# Fitting an antibody to a HARE-type helix-turn-helix domain

This site on an HTH HARE-type domain-containing protein from Planctomycetaceae poses a mixed chemical problem. Its helices display tyrosines among amides and charged side chains, with more charges on the neighbouring strands and loops. A binder must cover aromatic surface while finding partners for polar groups that would otherwise face water.

Target sequence: MSEAAENLSVAELQQMLKKQQSRMNQLQKRRERLIEQIQEIDTEIAEISGGGETGNVRFRNSQSLEEVICDVLAKNKKGLGLAELTAAVEKTGYQSGSNNFKNVVYQNVYKSEHVTRDEKTGKYVLA

Starting antibody Fv: VH: QVQLVQSGAEVKKPGASVKVSCKASGYNIKDYYIHWVRQAPGQGLEWMGYINPYKGTTKYNEKFKGKATMTSDTSASTAYMELSSLRSDDTAVYYCARPIPGNHAFGYWGQGTTVTVSS VL: DIVMTQSPSTLSASVGDRVTITCKASQSVSNLLAWYQQKPGKAPKLLISDASTLQSGVPSRFSGSGSGTEFTLTISSLQPDDFATYFCQQVDPVTTTFGQGTKLEIK

Here is the predicted structure of the unmutated complex.
Amino acid sequence: MSEAAENLSVAELQQMLKKQQSRMNQLQKRRERLIEQIQEIDTEIAEISGGGETGNVRFRNSQSLEEVICDVLAKNKKGLGLAELTAAVEKTGYQSGSNNFKNVVYQNVYKSEHVTRDEKTGKYVLA
Amino acid sequence: QVQLVQSGAEVKKPGASVKVSCKASGYNIKDYYIHWVRQAPGQGLEWMGYINPYKGTTKYNEKFKGKATMTSDTSASTAYMELSSLRSDDTAVYYCARPIPGNHAFGYWGQGTTVTVSS
Amino acid sequence: DIVMTQSPSTLSASVGDRVTITCKASQSVSNLLAWYQQKPGKAPKLLISDASTLQSGVPSRFSGSGSGTEFTLTISSLQPDDFATYFCQQVDPVTTTFGQGTKLEIK
Repeated sequence: MSEAAENLSVAELQQMLKKQQSRMNQLQKRRERLIEQIQEIDTEIAEISGGGETGNVRFRNSQSLEEVICDVLAKNKKGLGLAELTAAVEKTGYQSGSNNFKNVVYQNVYKSEHVTRDEKTGKYVLA
Repeated sequence: QVQLVQSGAEVKKPGASVKVSCKASGYNIKDYYIHWVRQAPGQGLEWMGYINPYKGTTKYNEKFKGKATMTSDTSASTAYMELSSLRSDDTAVYYCARPIPGNHAFGYWGQGTTVTVSS
Repeated sequence: DIVMTQSPSTLSASVGDRVTITCKASQSVSNLLAWYQQKPGKAPKLLISDASTLQSGVPSRFSGSGSGTEFTLTISSLQPDDFATYFCQQVDPVTTTFGQGTKLEIK
């Protein structure tokens, strides 16, 4: 450490600390705004397969809806109806801002290349 | 506003074919199944089958396999049902229908197309 | 195929009556049951989905109940506009089917 740093007054050290606290607060506010933006993007991604909800609903998912649906169907090889599948996806903790999550699930399975309906039962199964 | 508008009434002779159209508006036709339902004079409703306009896949009631052919033209926002080798007992009103969001119940119906088969 | 049987086939009633129409499935359909109203020369109109969920714009005097194999449509106080034919439908299997209909006539 230089001798100049050892000779700083208490007042100068306090001023430097206040500057660092202000910078930290500024960075924390910026971080909070970026997290908010990420959560809004996550909402839009989740709504791609159906209608979306407007508002400040905040959620974050580690898997896409299709990935979660496929995982659920892998555990239920005889198939699930739309309502059963929707409930099972909700039980995984998948978060959605949609006013009609059942339709979001419907749109996903209706278009998915990995999900089909069993011809005899009409239940959703892995393709 | 979701609407299904069907082609007009048809009068056909036995052995002919007919193609009924169902034009969708107020939504993207690729997003929902289009079902076809028959109602013979004075009779109940009879499900004929569906098409998935997104995938082009179909499912038919066994009774109508070989009789009905369901297709779609997504660029025209239109589904079609063709009936072949018409007989007098094919005389009926034919409806197209679409599910409500997130459900398989038919919330939207075309106005119906009367097909009359007489010699 | 799942057979949907409605009873009665014809029902005569007066304005103000409480009316019940029954639909029986040959196998369990859970709550995957819809009710439709049809007037002469018109397309069917969806009244109820999922056995009991009233559709938007349908009067609150209509209600549905049941699960599994037995379902009812109830009109709590019959109005002149309610004279029509009513159909039930099992809706989620690949080969969906309708009941034969119940004609509700003025007495």

All structures here are computed, and each binding change reflects a model's assessment of the predicted interface rather than a measurement. Antibody residues are labelled heavy or light and numbered sequentially along each chain, without an antibody numbering scheme. Each trial mutates the parent, the best design so far.

## Trial 1: heavy Y33W

Against the parent, heavy Y33W is predicted to bind far more weakly. Heavy Y33, in CDR-H1, rests against target Y106 and Y110. With tryptophan, the antibody cannot be placed reliably, so its new contacts are unknown. The larger ring may not fit against these tyrosines.

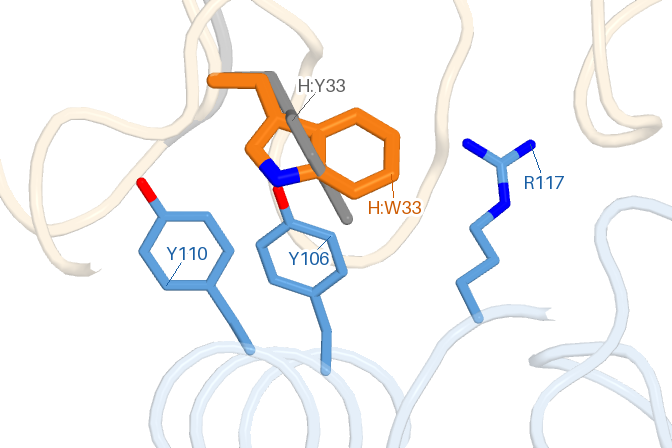
Heavy Y33W with target Y106, Y110 and R117; in close-ups, the old side chain is gray, the new one orange and target residues blue. These views use one predicted model apiece and draw its polar contacts as dashes; some don't hold up in repeat predictions, and the text doesn't count them.

## Trial 2: heavy Y54S

With heavy Y54S in place, modelled binding is far weaker than the parent's. This CDR-H2 tyrosine lies against target Y110 and K111, whereas the serine variant has no dependable docking arrangement. Serine keeps a hydroxyl but loses the ring, suggesting that broad packing surface matters here.

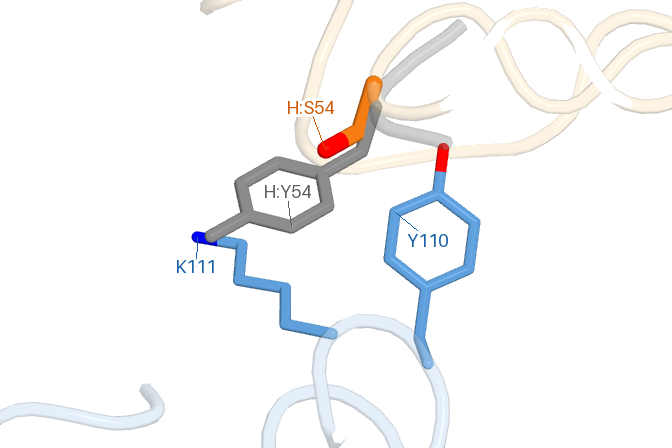
Heavy Y54S overlaid on the parent's pose, with target Y110 and K111.

## Trial 3: heavy Y32H

The outcome of heavy Y32H is no real change in predicted binding. Histidine loses the tyrosine's packing against target Y106 but keeps the hydrogen bond from its own backbone to target Y110. Heavy K55 also gains packing against target S112. The tyrosine side chain seems replaceable, but without a gain the parent stays.

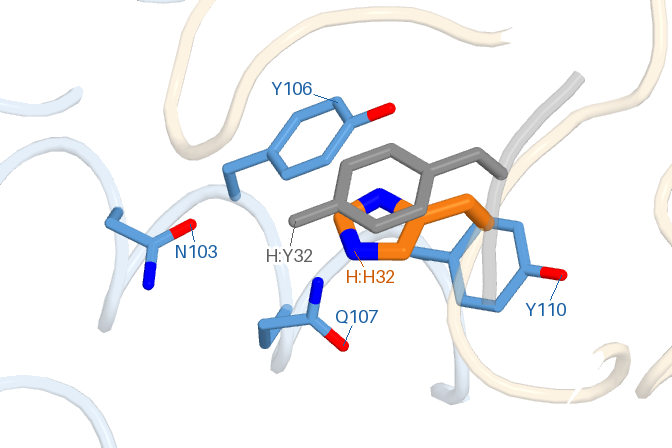
Heavy Y32H with target N103, Y106, Q107 and Y110.

## Trial 4: heavy H104Y

For heavy H104Y, predicted affinity improves over the parent. The CDR-H3 histidine contacts target Y106; tyrosine keeps that contact, reaches target L82 and hydrogen bonds to target Y124. Nearby, light P93 gains a backbone hydrogen bond to target R117 and packing against target G122, while light D92 loses its salt bridge to that arginine. The longer side chain's reach plausibly helps outweigh this loss. The mutation is carried forward.

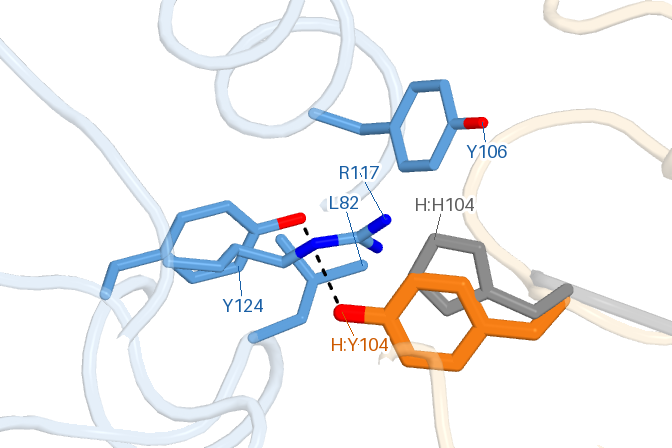
Heavy H104Y with target L82, Y106, R117 and Y124, the old binder overlaid on the new pose.

## Trial 5: light D92K

The prediction for light D92K is that binding goes down. In the parent, this CDR-L3 aspartate only grazes target T121 and G122. Lysine holds no consistent contact, although heavy K59 gains a salt bridge to target E119. Direct contacts do not explain the decline; positive charge may be unwelcome in the vicinity of target R117.

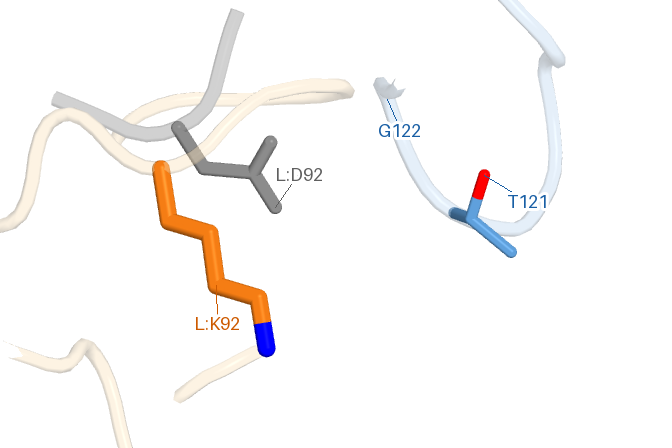
Light D92K with target T121 and G122.

## Trial 6: heavy G102H

What heavy G102H does to computed binding is reduce it sharply. The backbone of this CDR-H3 glycine hydrogen bonds to target N103, and the histidine variant yields no trustworthy complex. Glycine allows close approach and unusual backbone angles, either of which a side chain could spoil.

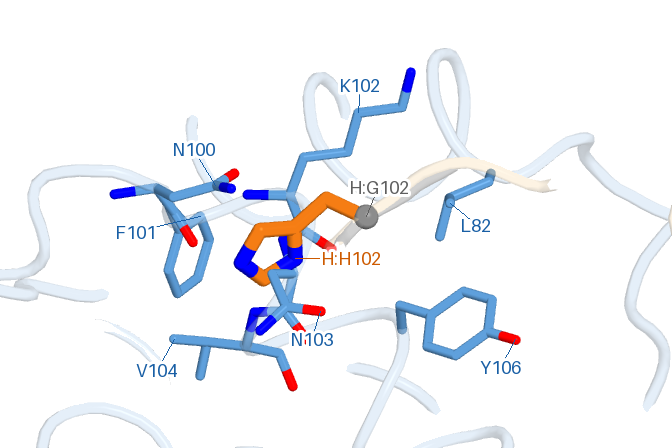
Heavy G102H overlaid on the parent's pose, with target residues including L82, N103 and Y106.

## Trial 7: heavy Y50K

Compared with the parent, heavy Y50K is predicted to be about equivalent. A hydrogen bond from this CDR-H2 tyrosine to target R117 gives way to a close pairing of positive charges. Heavy Y33 loses its packing against target Y106, as does light V94 against target G122. A new salt bridge between heavy K59 and target E119 may compensate, but the contacts do not fully explain the tolerance. The parent is kept.

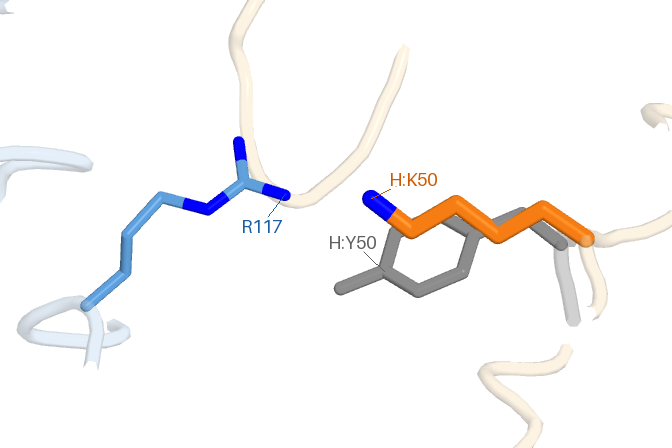
Heavy Y50K with target R117.

## Trial 8: heavy Y33L

With heavy Y33L in place, binding is expected to be far weaker than the parent's. Leucine replaces the ring lying against target Y106 and Y110, and the complex becomes uncertain. Since tryptophan also fares badly, hydrophobicity alone seems insufficient: tyrosine's size, flat shape or hydroxyl may be needed.

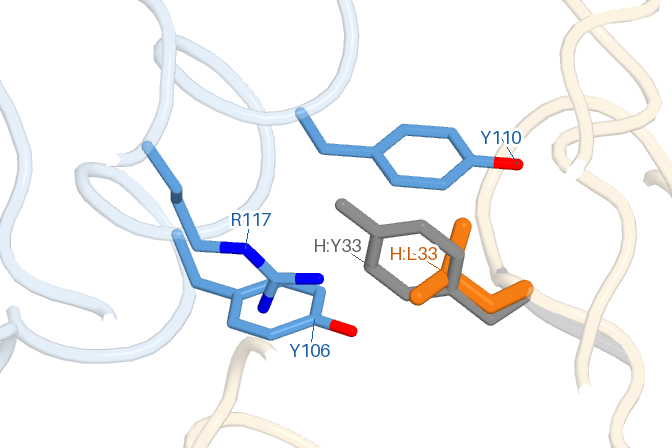
Heavy Y33L overlaid on the parent's pose, with target Y106, Y110 and R117.

## Trial 9: heavy G102Q

The outcome of heavy G102Q is a large loss of predicted binding. Where glycine brings its backbone up to target N103, glutamine leaves the antibody without a reliable placement. A flexible, polar side chain apparently does not relieve the problem seen with histidine.

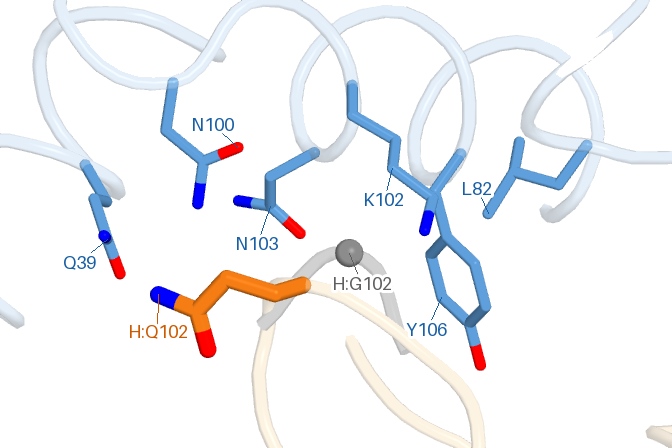
Heavy G102Q overlaid on the parent's pose, with target residues including Q39, N103 and Y106.

## Trial 10: heavy N52P

For heavy N52P, modelled affinity is greatly diminished. This CDR-H2 asparagine nestles against target Y110 and hydrogen bonds to both its backbone and its side chain. No convincing complex emerges with proline, which lacks the side-chain amide and may also distort the loop.

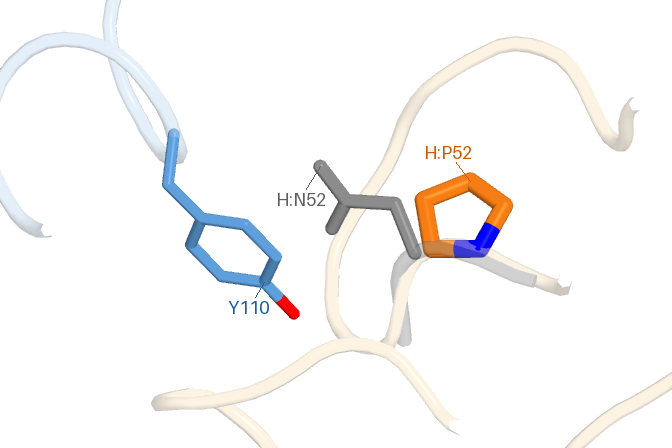
Heavy N52P overlaid on the parent's pose, with target Y110.

## Trial 11: heavy R98F

The call for heavy R98F is that predicted binding is far down. Arginine, at the base of CDR-H3, forms a salt bridge with target E36. Phenylalanine makes no lasting target contact, though heavy Y33 gains packing against target R117. Losing the charge pair is a likely cause, and altered support for the loop could contribute.

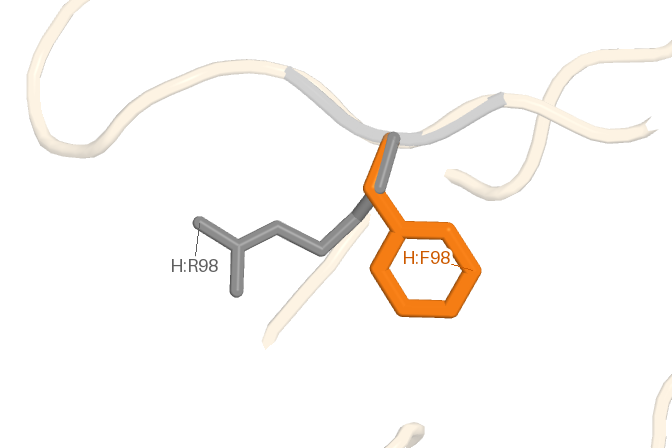
Heavy R98F, the old binder overlaid on the new pose, with no target residue close enough to draw.

## Trial 12: heavy G102W

Relative to the parent, heavy G102W greatly reduces computed binding. The modelled complex, in which glycine's backbone meets target N103, again becomes unreliable. Histidine, glutamine and tryptophan differ chemically yet share an outcome, which points to a constraint on space or backbone shape. Small replacements remain untested.

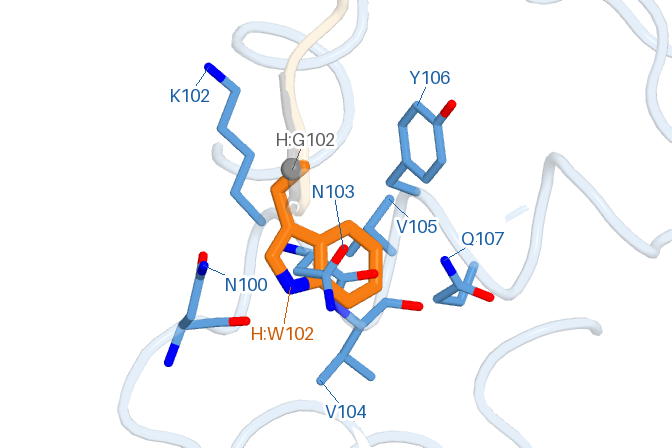
Heavy G102W overlaid on the parent's pose, with target residues including N103, Y106 and Q107.

## Trial 13: heavy Y104D

Against the parent, heavy Y104D is predicted to bind far more strongly. Aspartate gives up the tyrosine's contacts with target L82 and Y124. It still touches target Y106, now hydrogen bonds to it, and forms a salt bridge with target R117. Elsewhere, heavy Y32 loses packing against target Y106, and light P93 loses its backbone hydrogen bond to target R117.

Tyrosine's extra reach may explain its advantage over histidine, but a short carboxylate pairing with both a hydroxyl and a positive charge appears to be worth more. The mutation is carried forward.

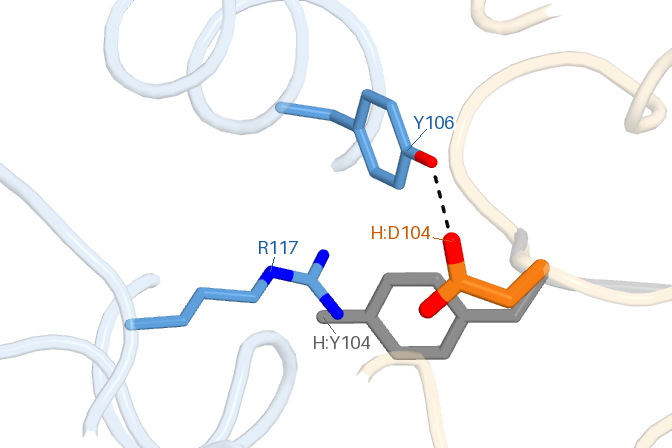
Heavy Y104D with target Y106 and R117, the old binder overlaid on the new pose.

## Trial 14: light P93S

With light P93S in place, modelled binding is stronger than the parent's. Proline sits against target R117 and G122, whereas serine only brushes target R117 and E119. The gains lie elsewhere: the light D92 backbone hydrogen bonds to target R117, light V94 settles against that arginine, and heavy K59 pairs with target E119.

Removing proline's constraint may let CDR-L3 fit better. The heavy K59 salt bridge is an uncertain explanation by itself, since it also appears without improvement in trials 5 and 7. This variant becomes the parent.

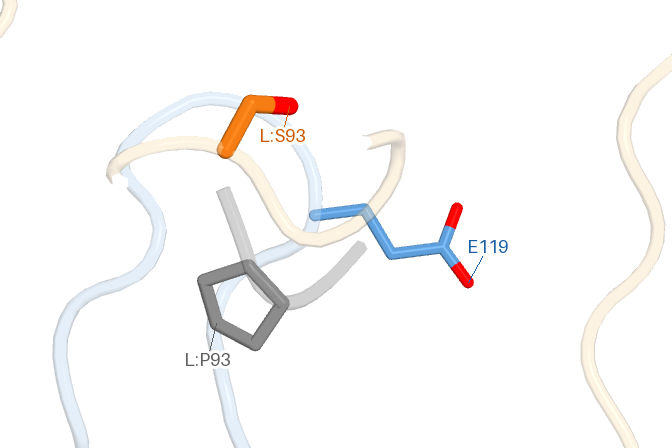
Light P93S with target E119, the old binder overlaid on the new pose.

## Trial 15: light D92E

The outcome of light D92E is essentially unchanged predicted binding. Glutamate keeps both the negative charge and the backbone hydrogen bond to target R117, so side-chain length seems to matter little between these acids. The parent stays.

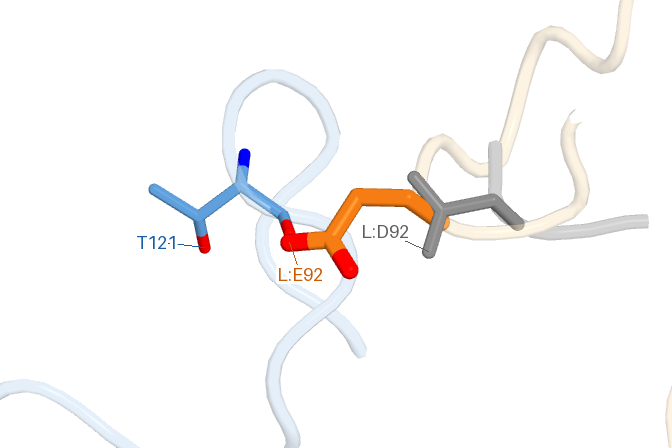
Light D92E with target T121.

## What the target asks of a binder

The best design comes from trial 14. It differs from the start by heavy H104D and light P93S, and its predicted binding is far stronger, with a confidently modelled interface.

Final sequence: VH: QVQLVQSGAEVKKPGASVKVSCKASGYNIKDYYIHWVRQAPGQGLEWMGYINPYKGTTKYNEKFKGKATMTSDTSASTAYMELSSLRSDDTAVYYCARPIPGNDAFGYWGQGTTVTVSS VL: DIVMTQSPSTLSASVGDRVTITCKASQSVSNLLAWYQQKPGKAPKLLISDASTLQSGVPSRFSGSGSGTEFTLTISSLQPDDFATYFCQQVDSVTTTFGQGTKLEIK

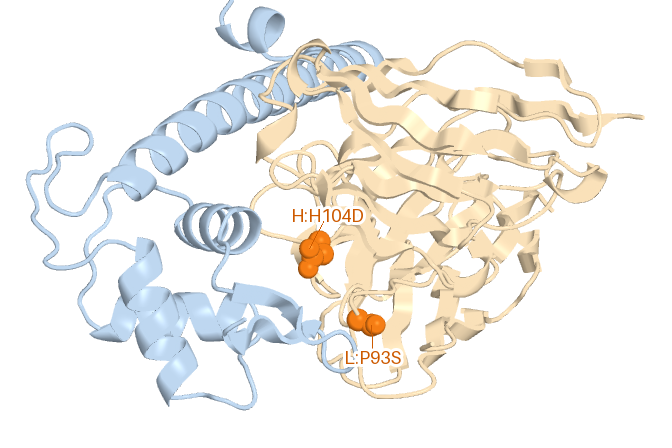
The final complex, with the target pale blue, the binder pale orange and side chains that differ from the start as orange spheres.

The predictions favor a close fit around target Y106 and Y110: tyrosines at heavy 33 and 54 for packing, and asparagine at heavy 52 for hydrogen bonding. They favor glycine at heavy 102 beside target N103. Charges are best matched with arginine at heavy 98 facing target E36, and aspartate at heavy 104 engaging target R117 and Y106. In CDR-L3, serine is preferred to proline at light 93, and either acid serves at light 92.

Histidine at heavy 32 and lysine at heavy 50 are tolerated in the parents tested. The changes to avoid, on these predictions, are tryptophan or leucine at heavy 33, proline at heavy 52, serine at heavy 54, phenylalanine at heavy 98, a sizeable side chain at heavy 102, and lysine at light 92.